The target is the ATP-dependent Clp protease adapter protein ClpS, from Alcaligenaceae.

Target sequence: MSTNTTIDKEKLKAELTVDMVPPPLYQVIMLNDDFTTMDFVVDVLMHVFRKSADEAERIMLTIHYQGRAVCGIYPKDIAATRIHQVHQLAQQAQHPLKCIMEPVPA

Starting minibinder sequence: SDEEDRRLRRQFKKFLEVLRYVFRRLRKRFGEDNEDINELEEKLMDKLENMDIDEIKEFFLDLFRSGNMIEEIRRLMRYLRAYFARRARQQ

In silico complex, binder last:
């Protein structure tokens, strides 16, 4: 059985190169609203995004004054899961809090 | 201008909301019936809520003198937490 070593090496190299490309990352962004309490925002940032209390307050203040803030950066599936967790917690607490995801700029 | 004054008043109202949040967190940590915290909040809010537009402008110039309002607010929060932590240890 003949083997085409040159073709196999180029195919293997291409597959390894594709496999070595990191997955696209998404930033999860929390949006300000006039009804969600600051306490709830801090609690969500700590429990869903695993921020320290100090960092959660910084992010909450950024949302409060600038309208939005990045809460974390994840592969798409993980970002979607975190957004879903936020929306479930917000719904249970009767807050209109929303998160979105955007691709991280290159 | 009148538009700038309205914007500053909105920003100041947002700052007062942050102060109320801070005092809620202080009471959560150091006691819901902590008279020192309640007295400080009442005195500070009475002063701040009665400011006119010129006083508000001066307040924001002082707050922004070092360049970053959010970081100045975080320094205030850390200062207040440390202050009441020290008083709790002395009791």
């Amino acid at each position: 059985m003949s083997t085409n070593t040159t073709i196999d090496k180029e195919k293997l190299k291409a597959e390894l190169t594709v496999d070595m490309v990191p997955p696209p990352l998404y930033q999860v962004i929390m949006l300000n609203d006039d009804f969600t309490t600051m306490d709830f925002v801090v609690d969500v940032l700590m429990h869903v995004f695993r921020k320290s209390a100090d960092e959660a307050e910084r992010i909450m203040l950024t949302i409060h004054y600038q309208g939005r803030a990045v809460c974390g950066i994840y592969p798409k599936d993980i970002a979607a899961t975190r957004i879903h967790q936020v929306h479930q917690l917000a719904q249970q607490a009767q807050h209109p809090l929303k998160c979105i995801m955007e691709p991280v700029p290159a | 201008s009148d538009e700038e004054d309205r914007r500053l008043r909105r920003q100041f109202k947002k700052f007062l909301e942050v102060l109320r949040y801070v005092f809620r967190r202080l009471r959560k940590r150091f006691g819901e019936d902590n008279e020192d915290i309640n007295e400080l909040e009442e005195k500070l809010m009475d002063k701040l809520e009665n400011m006119d537009i010129d006083e508000i402008k001066e307040f924001f110039l002082d707050l922004f003198r070092s360049g970053n309002m959010i970081e100045e607010i975080r320094r205030l929060m850390r200062y207040l937490r440390a202050y009441f932590a020290r008083r709790a240890r002395q009791q």

Every structure and every change in binding described here is computed, not measured.

Gain, loss or no change from the binder substitutions Gln11→Ala, Lys14→Asn and Phe15→Leu? A large predicted loss. All three sit in helix 1, facing the target's His64 and Tyr65. Ala11 gives up a faint contact with Tyr65, and Leu15 lacks the backbone hydrogen bond that Phe15 makes to it. Asn14 stays against His64 but loses lysine's hydrogen bond to that residue's backbone, along with its packing on Tyr65. A looser hold on this aromatic pair is the likely cause, though no single substitution can be blamed. The starting sequence remains the working design.

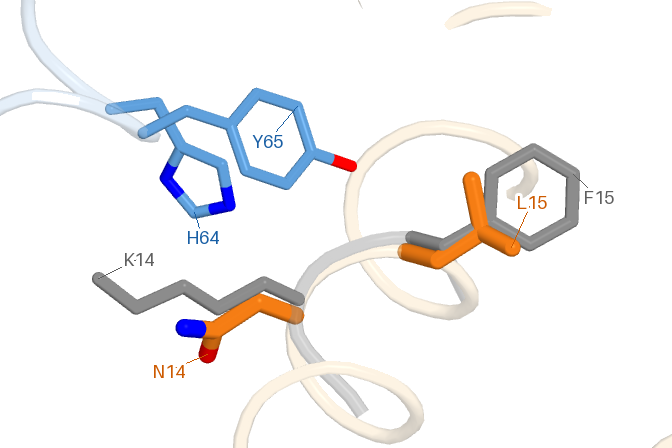
Lys14→Asn and Phe15→Leu beside the target's His64 and Tyr65, with old side chains gray, new ones orange and target residues blue. In every panel, a dashed line is a polar contact in that particular model; only those that persist from model to model count as bonds in the text.

How do Gln11→Leu, Ser66→Gly and Arg74→Met alter the way the binder recognises the target? Predicted recognition improves. Leu11 rests against the target's Tyr65, which glutamine only grazes, while loop position 66 makes no lasting contact either way. In helix 4, Arg74 forms a salt bridge with the target's Asp54 but crowds the like charge of its Arg58. Neutral Met74 lies across Asp54, Glu57, Arg58 and Leu61. The binder's Glu71 now pairs with Arg58, although its Arg78 also comes near that charge. Better nonpolar packing plausibly helps, and all three substitutions enter the working design.

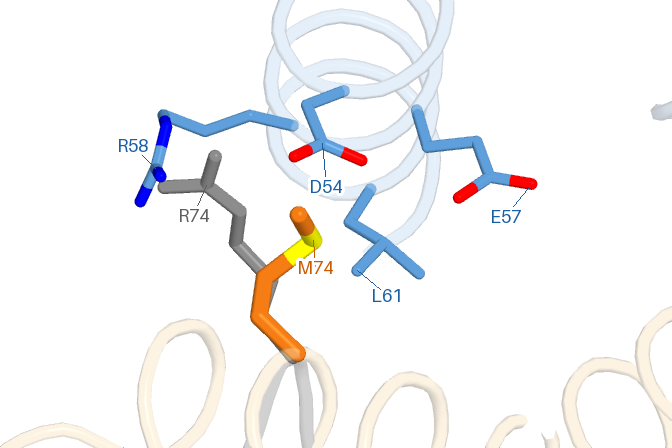
Arg74→Met with the target's Asp54, Glu57, Arg58 and Leu61.

Would a variant with Leu11→Gln, Lys57→Arg and Phe60→Leu bind more weakly than the working design, or more strongly? Probably neither; the predictions are roughly equal. Binder positions 57 and 60, in helix 3, have no steady contact with the target. Gln11 only brushes the target's Tyr65 and the binder's Phe15 loses its backbone hydrogen bond there, while its Val18 gains contact with the target's His64. Leu11 seems dispensable in this setting, but the working design keeps it.

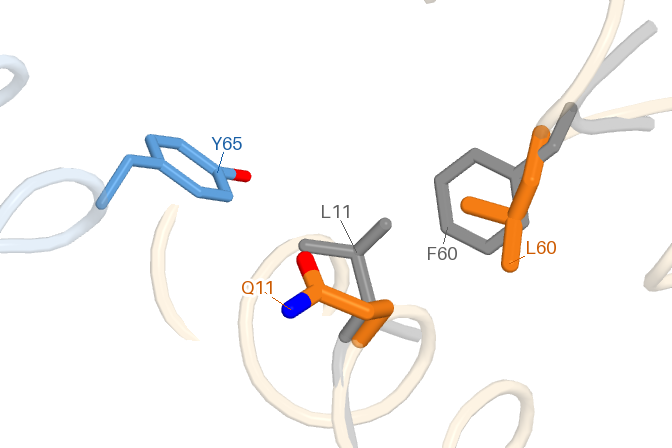
Leu11→Gln and Phe60→Leu, shown with the target's Tyr65.

Could Arg25→Gln boost the binder's affinity for the target? No, predicted binding stays level. This helix 1 arginine forms a salt bridge with the target's Asp39, and glutamine replaces it with a hydrogen bond. The binder's Lys28 picks up a salt bridge to Asp39, which may compensate, while its Tyr21 slips off the target's Val42. Arg25 stays.

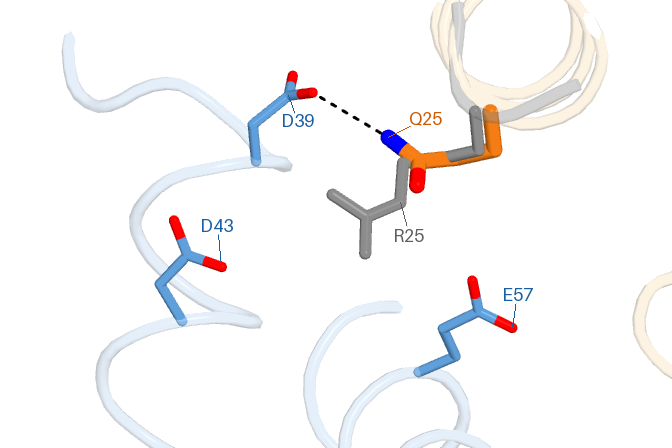
Arg25→Gln with the target's Asp39, Asp43 and Glu57.

After Glu17→Met, Ile70→Met and Arg81→His, how well is the binder expected to bind? Less well than before. Met17 adds the target's Met38 to its contact with His64, and Met70 covers the target's Leu61 and Thr62 as isoleucine does. His81, shorter than arginine and mostly uncharged, loses the salt bridge from helix 4 to the target's Glu57. That is a plausible cause, but the binder's Phe15, Val18 and Arg25 also lose contacts, so the blame is uncertain. None of the substitutions is kept.

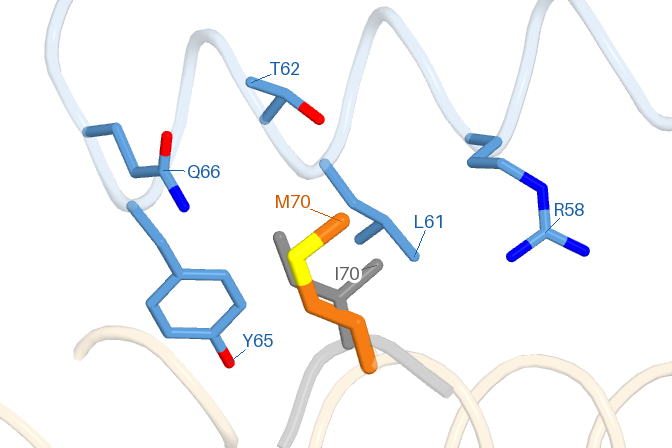
Ile70→Met with the target's Arg58, Leu61, Thr62, Tyr65 and Gln66.

Does Glu17→Lys compromise binding relative to the working design? No, it is predicted to match it. Lysine leans on the target's His64 as glutamate does, and also reaches its Met38. Neither side chain forms a salt bridge with the target, which may explain why reversing the charge matters so little. Glu17 is retained.

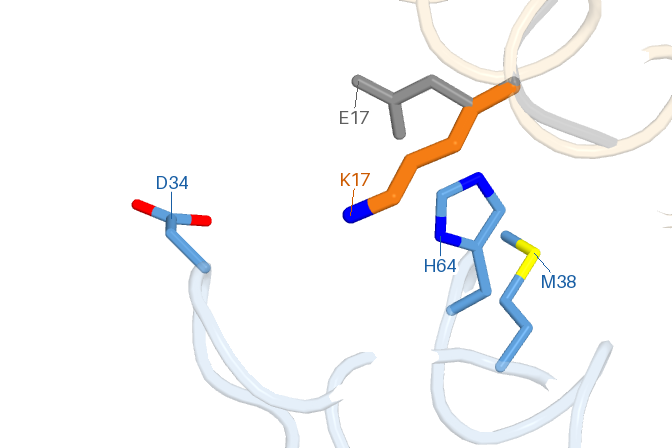
Glu17→Lys with the target's Asp34, Met38 and His64.

Gain, loss or no change from Tyr21→Asn? A large loss in predicted binding. From helix 1, the tyrosine spreads over the target's Met38, Asp39, Val42, Glu57 and Met60, and hydrogen-bonds to Glu57. Small, polar asparagine reaches only Met38. This site appears to need both the broad ring, to cover nonpolar surface, and perhaps the hydroxyl at its tip. A new contact between the binder's Val18 and the target's His64 does not make up the difference, and Tyr21 stays.

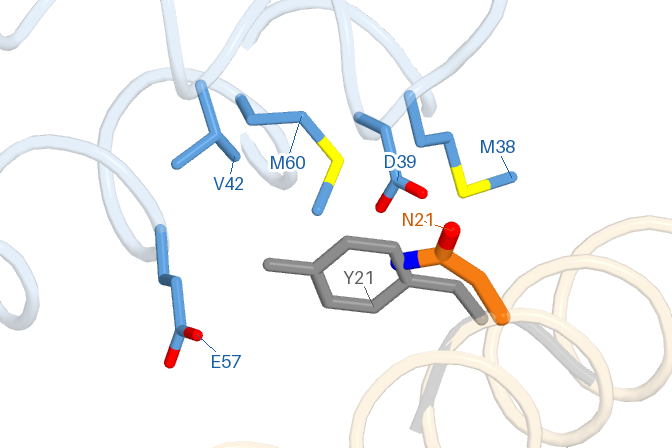
Tyr21→Asn with the target's Met38, Asp39, Val42, Glu57 and Met60.

How does Glu17→Asp alter recognition of the target? Modelled recognition is essentially unchanged. Aspartate keeps the charge but is one carbon shorter, and it only skims the target's Met38 and His64. Glutamate's firmer contact with His64 therefore seems to contribute little. The working design is left as it is.

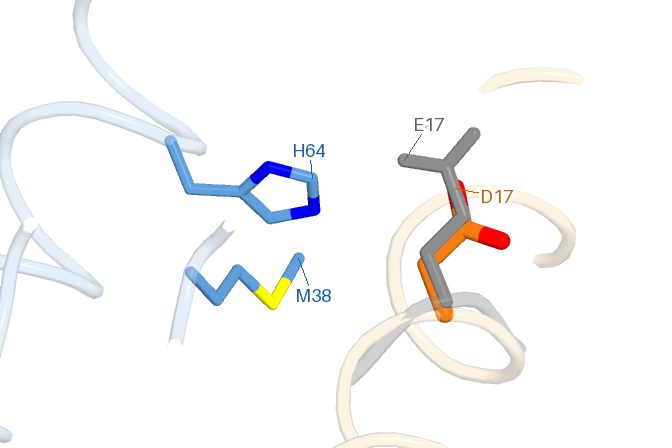
Glu17→Asp with the target's Met38 and His64.

Would Arg25→Gln, Glu39→Arg and Asn50→Arg together make binding weaker or stronger? Most likely neither, as the prediction is about level. The new arginines, both in binder helix 2, make no steady target contact. Gln25 again hydrogen-bonds to the target's Asp39, with the binder's Lys28 supplying a salt bridge. The binder's Val18 and Tyr21 lose contact with Met38 and Val42 respectively, at no evident overall cost. Nothing is carried forward.

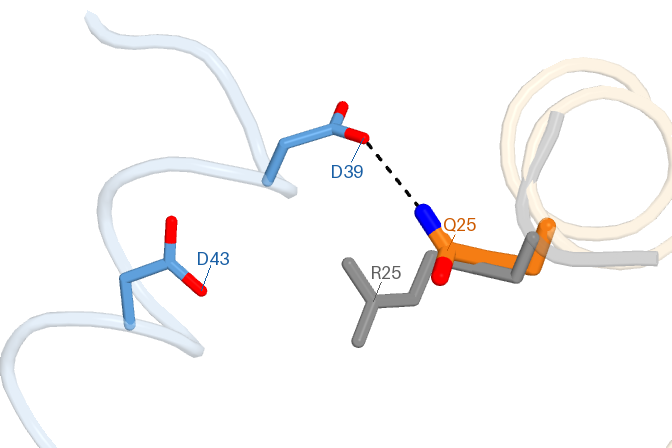
Arg25→Gln with the target's Asp39 and Asp43.

Could Asp36→Glu, Leu61→Gly and Met74→Arg strengthen binding? No, it is expected to stay level. Binder positions 36 and 61, in helices 2 and 3, do not engage the target. Arg74 regains its salt bridge to the target's Asp54 and packs against its Arg58 and Leu61, but again puts a positive charge beside Arg58. The binder's Glu71 loses its pairing with Arg58, and its Arg78 no longer crowds that residue. These effects may roughly cancel, and the working design keeps Met74.

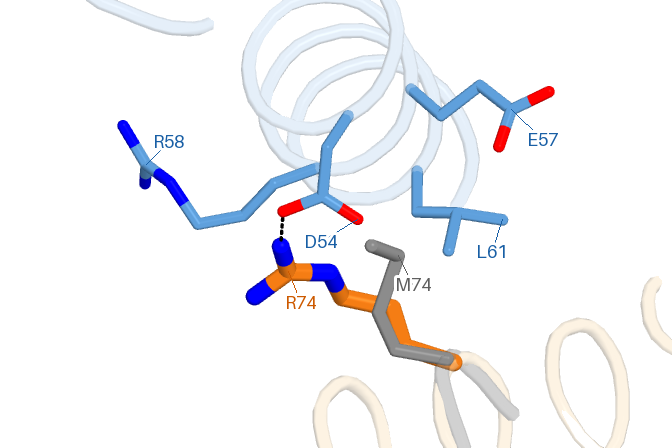
Met74→Arg with the target's Asp54, Glu57, Arg58 and Leu61.

After Leu11→Gln, Leu44→Ile and Met74→Arg, how well does the binder bind? Less well than before, by prediction. Gln11 has no steady hold on the target's Tyr65, and the binder's Phe15 loses its hydrogen bond there. Arg74 pairs with the target's Asp54 but sits beside Arg58, this time without packing on Leu61, and the salt bridge from the binder's Glu71 disappears. Each reversal is tolerated in an earlier round without the other, which suggests that either Leu11 or Met74 can suffice but losing both is costly. Ile44, in helix 2, makes no target contact, though an indirect effect cannot be excluded. The variant is set aside.

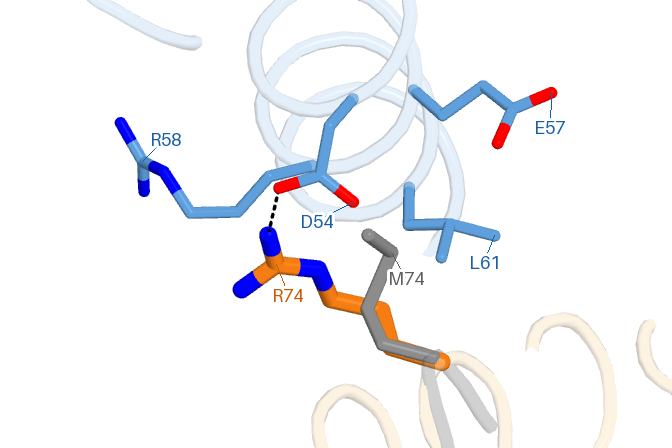
Met74→Arg shown against the target's Asp54, Glu57, Arg58 and Leu61.

Does Ile73→Asp compromise binding relative to the working design? No, it is a predicted improvement. This helix 4 isoleucine lies against the target's Leu61 and Tyr65. Aspartate keeps both contacts and adds a hydrogen bond to Tyr65, whose hydroxyl is a natural partner for a carboxylate. The binder's Ile70 also reaches Tyr65 and its Lys28 pairs with the target's Asp39, while Phe15 loses its hydrogen bond and Val18 leaves Met38. The new polar link plausibly drives the gain, and Asp73 joins the working design.

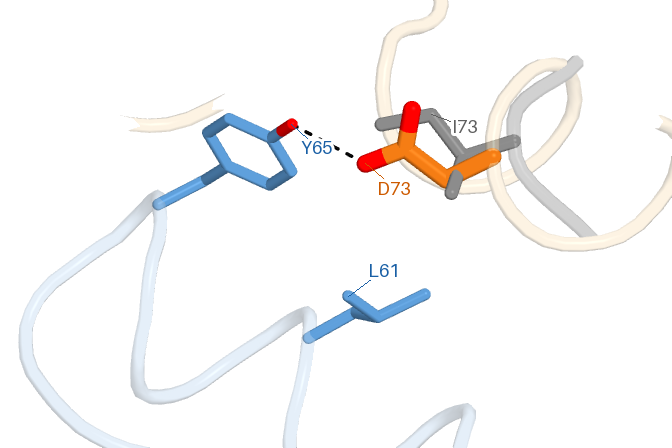
Ile73→Asp with the target's Leu61 and Tyr65.

Gain, loss or no change from Arg25→Gln, Glu55→Gln and Ile70→Val? A large predicted loss, with no reliable bound structure to inspect. In the working design, Arg25 now forms its salt bridge with the target's Asp43, and Ile70 covers the target's Leu61, Thr62 and Tyr65. Glutamine removes the charge and valine trims the nonpolar bulk, so either could be responsible. Binder position 55, in helix 3, has no steady target contact to lose. All three substitutions are dropped.

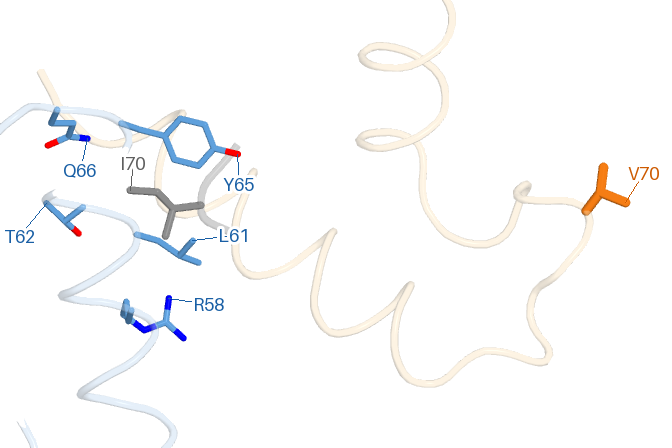
Ile70→Val laid onto the working design's pose, with the target's Arg58, Leu61, Thr62, Tyr65 and Gln66.

How does Glu17→Asp affect recognition now that Asp73 is in place? Predicted recognition is unchanged. Aspartate rests on the target's His64 as glutamate does, and the binder's Asp73 loses contact with the target's Leu61 without apparent penalty. Position 17 again looks tolerant, and it remains glutamate.

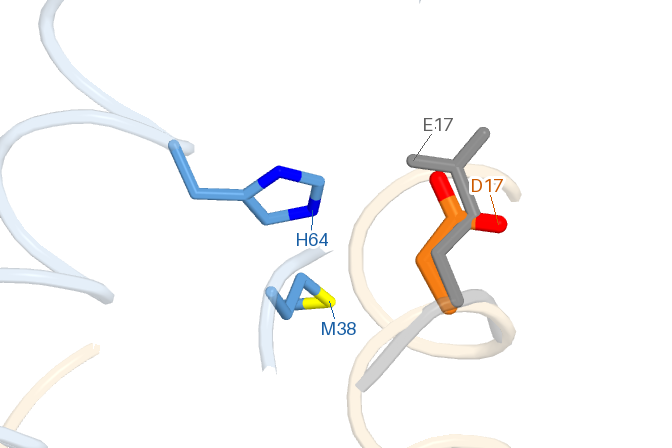
Glu17→Asp beside the target's Met38 and His64.

Would a variant with Arg25→Gln, Asp46→Glu and Ile70→Val bind more weakly than the working design, or more strongly? Much more weakly, by prediction, and its placement on the target is uncertain. The binder's Asp46, in helix 2, makes no steady target contact. Suspicion falls on the substitutions shared with the earlier three-way loss: Gln25 cannot form a salt bridge with the target's Asp43, and Val70 offers less surface to its Leu61, Thr62 and Tyr65. This round cannot separate them, and the working design stands.

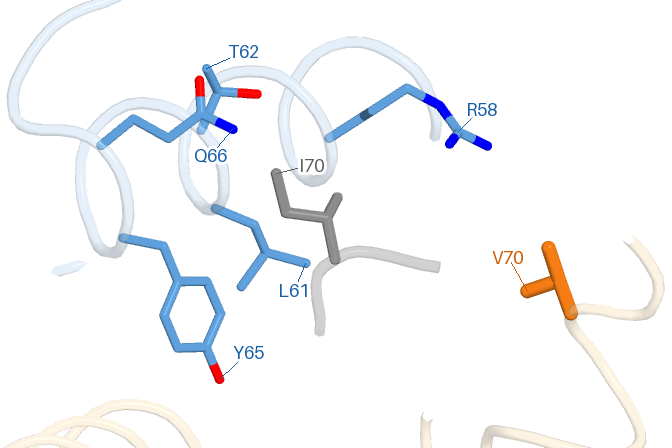
Ile70→Val overlaid on the working design's pose, near the target's Arg58, Leu61, Thr62, Tyr65 and Gln66.

Could Asp73→Met boost the binder's affinity? No, it is predicted to reduce it. Methionine cannot reproduce aspartate's hydrogen bond to the target's Tyr65, and despite its length it only grazes Leu61 and Tyr65. The binder's Ile70 also loses contact with Tyr65. With both isoleucine and methionine faring worse than aspartate, a short hydrogen-bond acceptor seems to suit this spot better than nonpolar bulk. Asp73 stays.

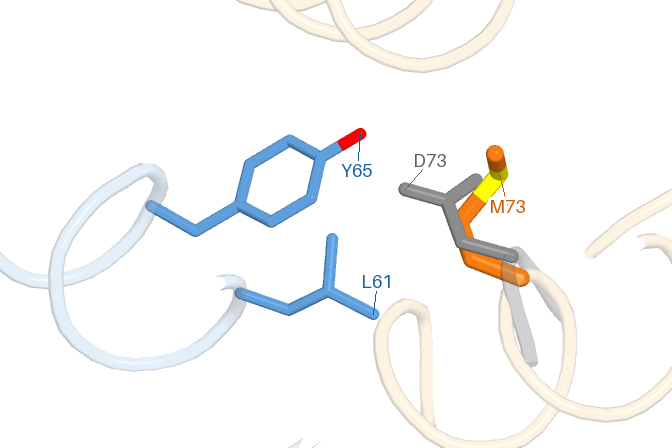
Asp73→Met with the target's Leu61 and Tyr65.

After Arg25→Gln alone, how well is the current working design expected to bind? Far less well than before, and no dependable bound arrangement emerges. The same substitution is neutral before Asp73 arrives, when Arg25 pairs with the target's Asp39 and the binder's Lys28 can take over. Now Lys28 is already engaged with Asp39 and Arg25 pairs with Asp43, so there may be no substitute for its salt bridge. This change alone could account for both losses involving Val70, leaving valine's own effect unknown. Arg25 is kept.

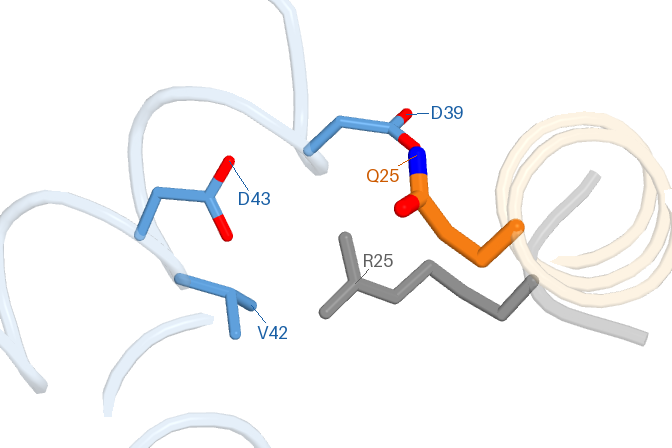
Arg25→Gln laid onto the working design's pose, with the target's Asp39, Val42 and Asp43.

The best design overall carries Gln11→Leu, Ser66→Gly, Ile73→Asp and Arg74→Met. It is predicted to bind better than the starting design, with a confidently modelled interface.

Final sequence: SDEEDRRLRRLFKKFLEVLRYVFRRLRKRFGEDNEDINELEEKLMDKLENMDIDEIKEFFLDLFRGGNMIEEDMRLMRYLRAYFARRARQQ

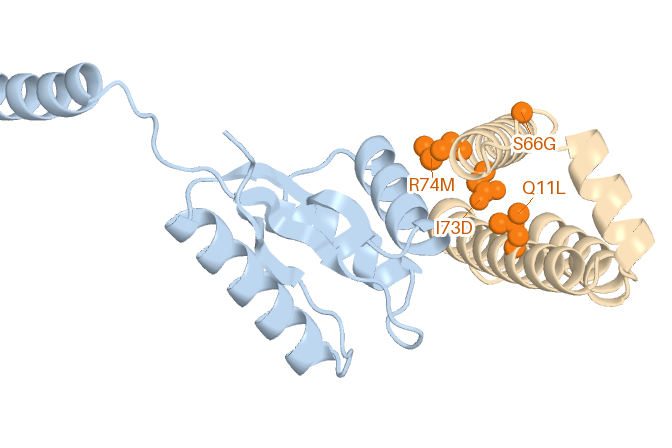
The whole final complex, with the target pale blue, the binder pale orange and side chains that differ from the start as orange spheres.

The predictions favor a binder that engages ClpS through helices 1 and 4. They favor a large aromatic with a hydrogen-bonding tip at binder position 21, spanning the target's Met38, Val42, Glu57 and Met60. Around the target's Leu61, His64 and Tyr65, they favor Lys14, nonpolar packing from Leu11, Val18, Met69 and Ile70, and a short acceptor such as Asp73. Neutral Met74 suits the surface beside the target's Arg58, with the binder's Glu71 supplying the opposite charge. Positive binder residues meet the target's acidic ones: Arg24 and Lys28 at Asp39, Arg25 at Asp43, and Arg81 at Glu57, although only Arg25 is tested alone.

Position 17 accepts either charge, and the changes tried in helices 2 and 3 show no clear benefit. The predictions argue against shrinking Tyr21, altering positions 11, 14 and 15 together, giving up both Leu11 and Met74, putting a nonpolar side chain at 73, or neutralising Arg25 once Asp73 is present.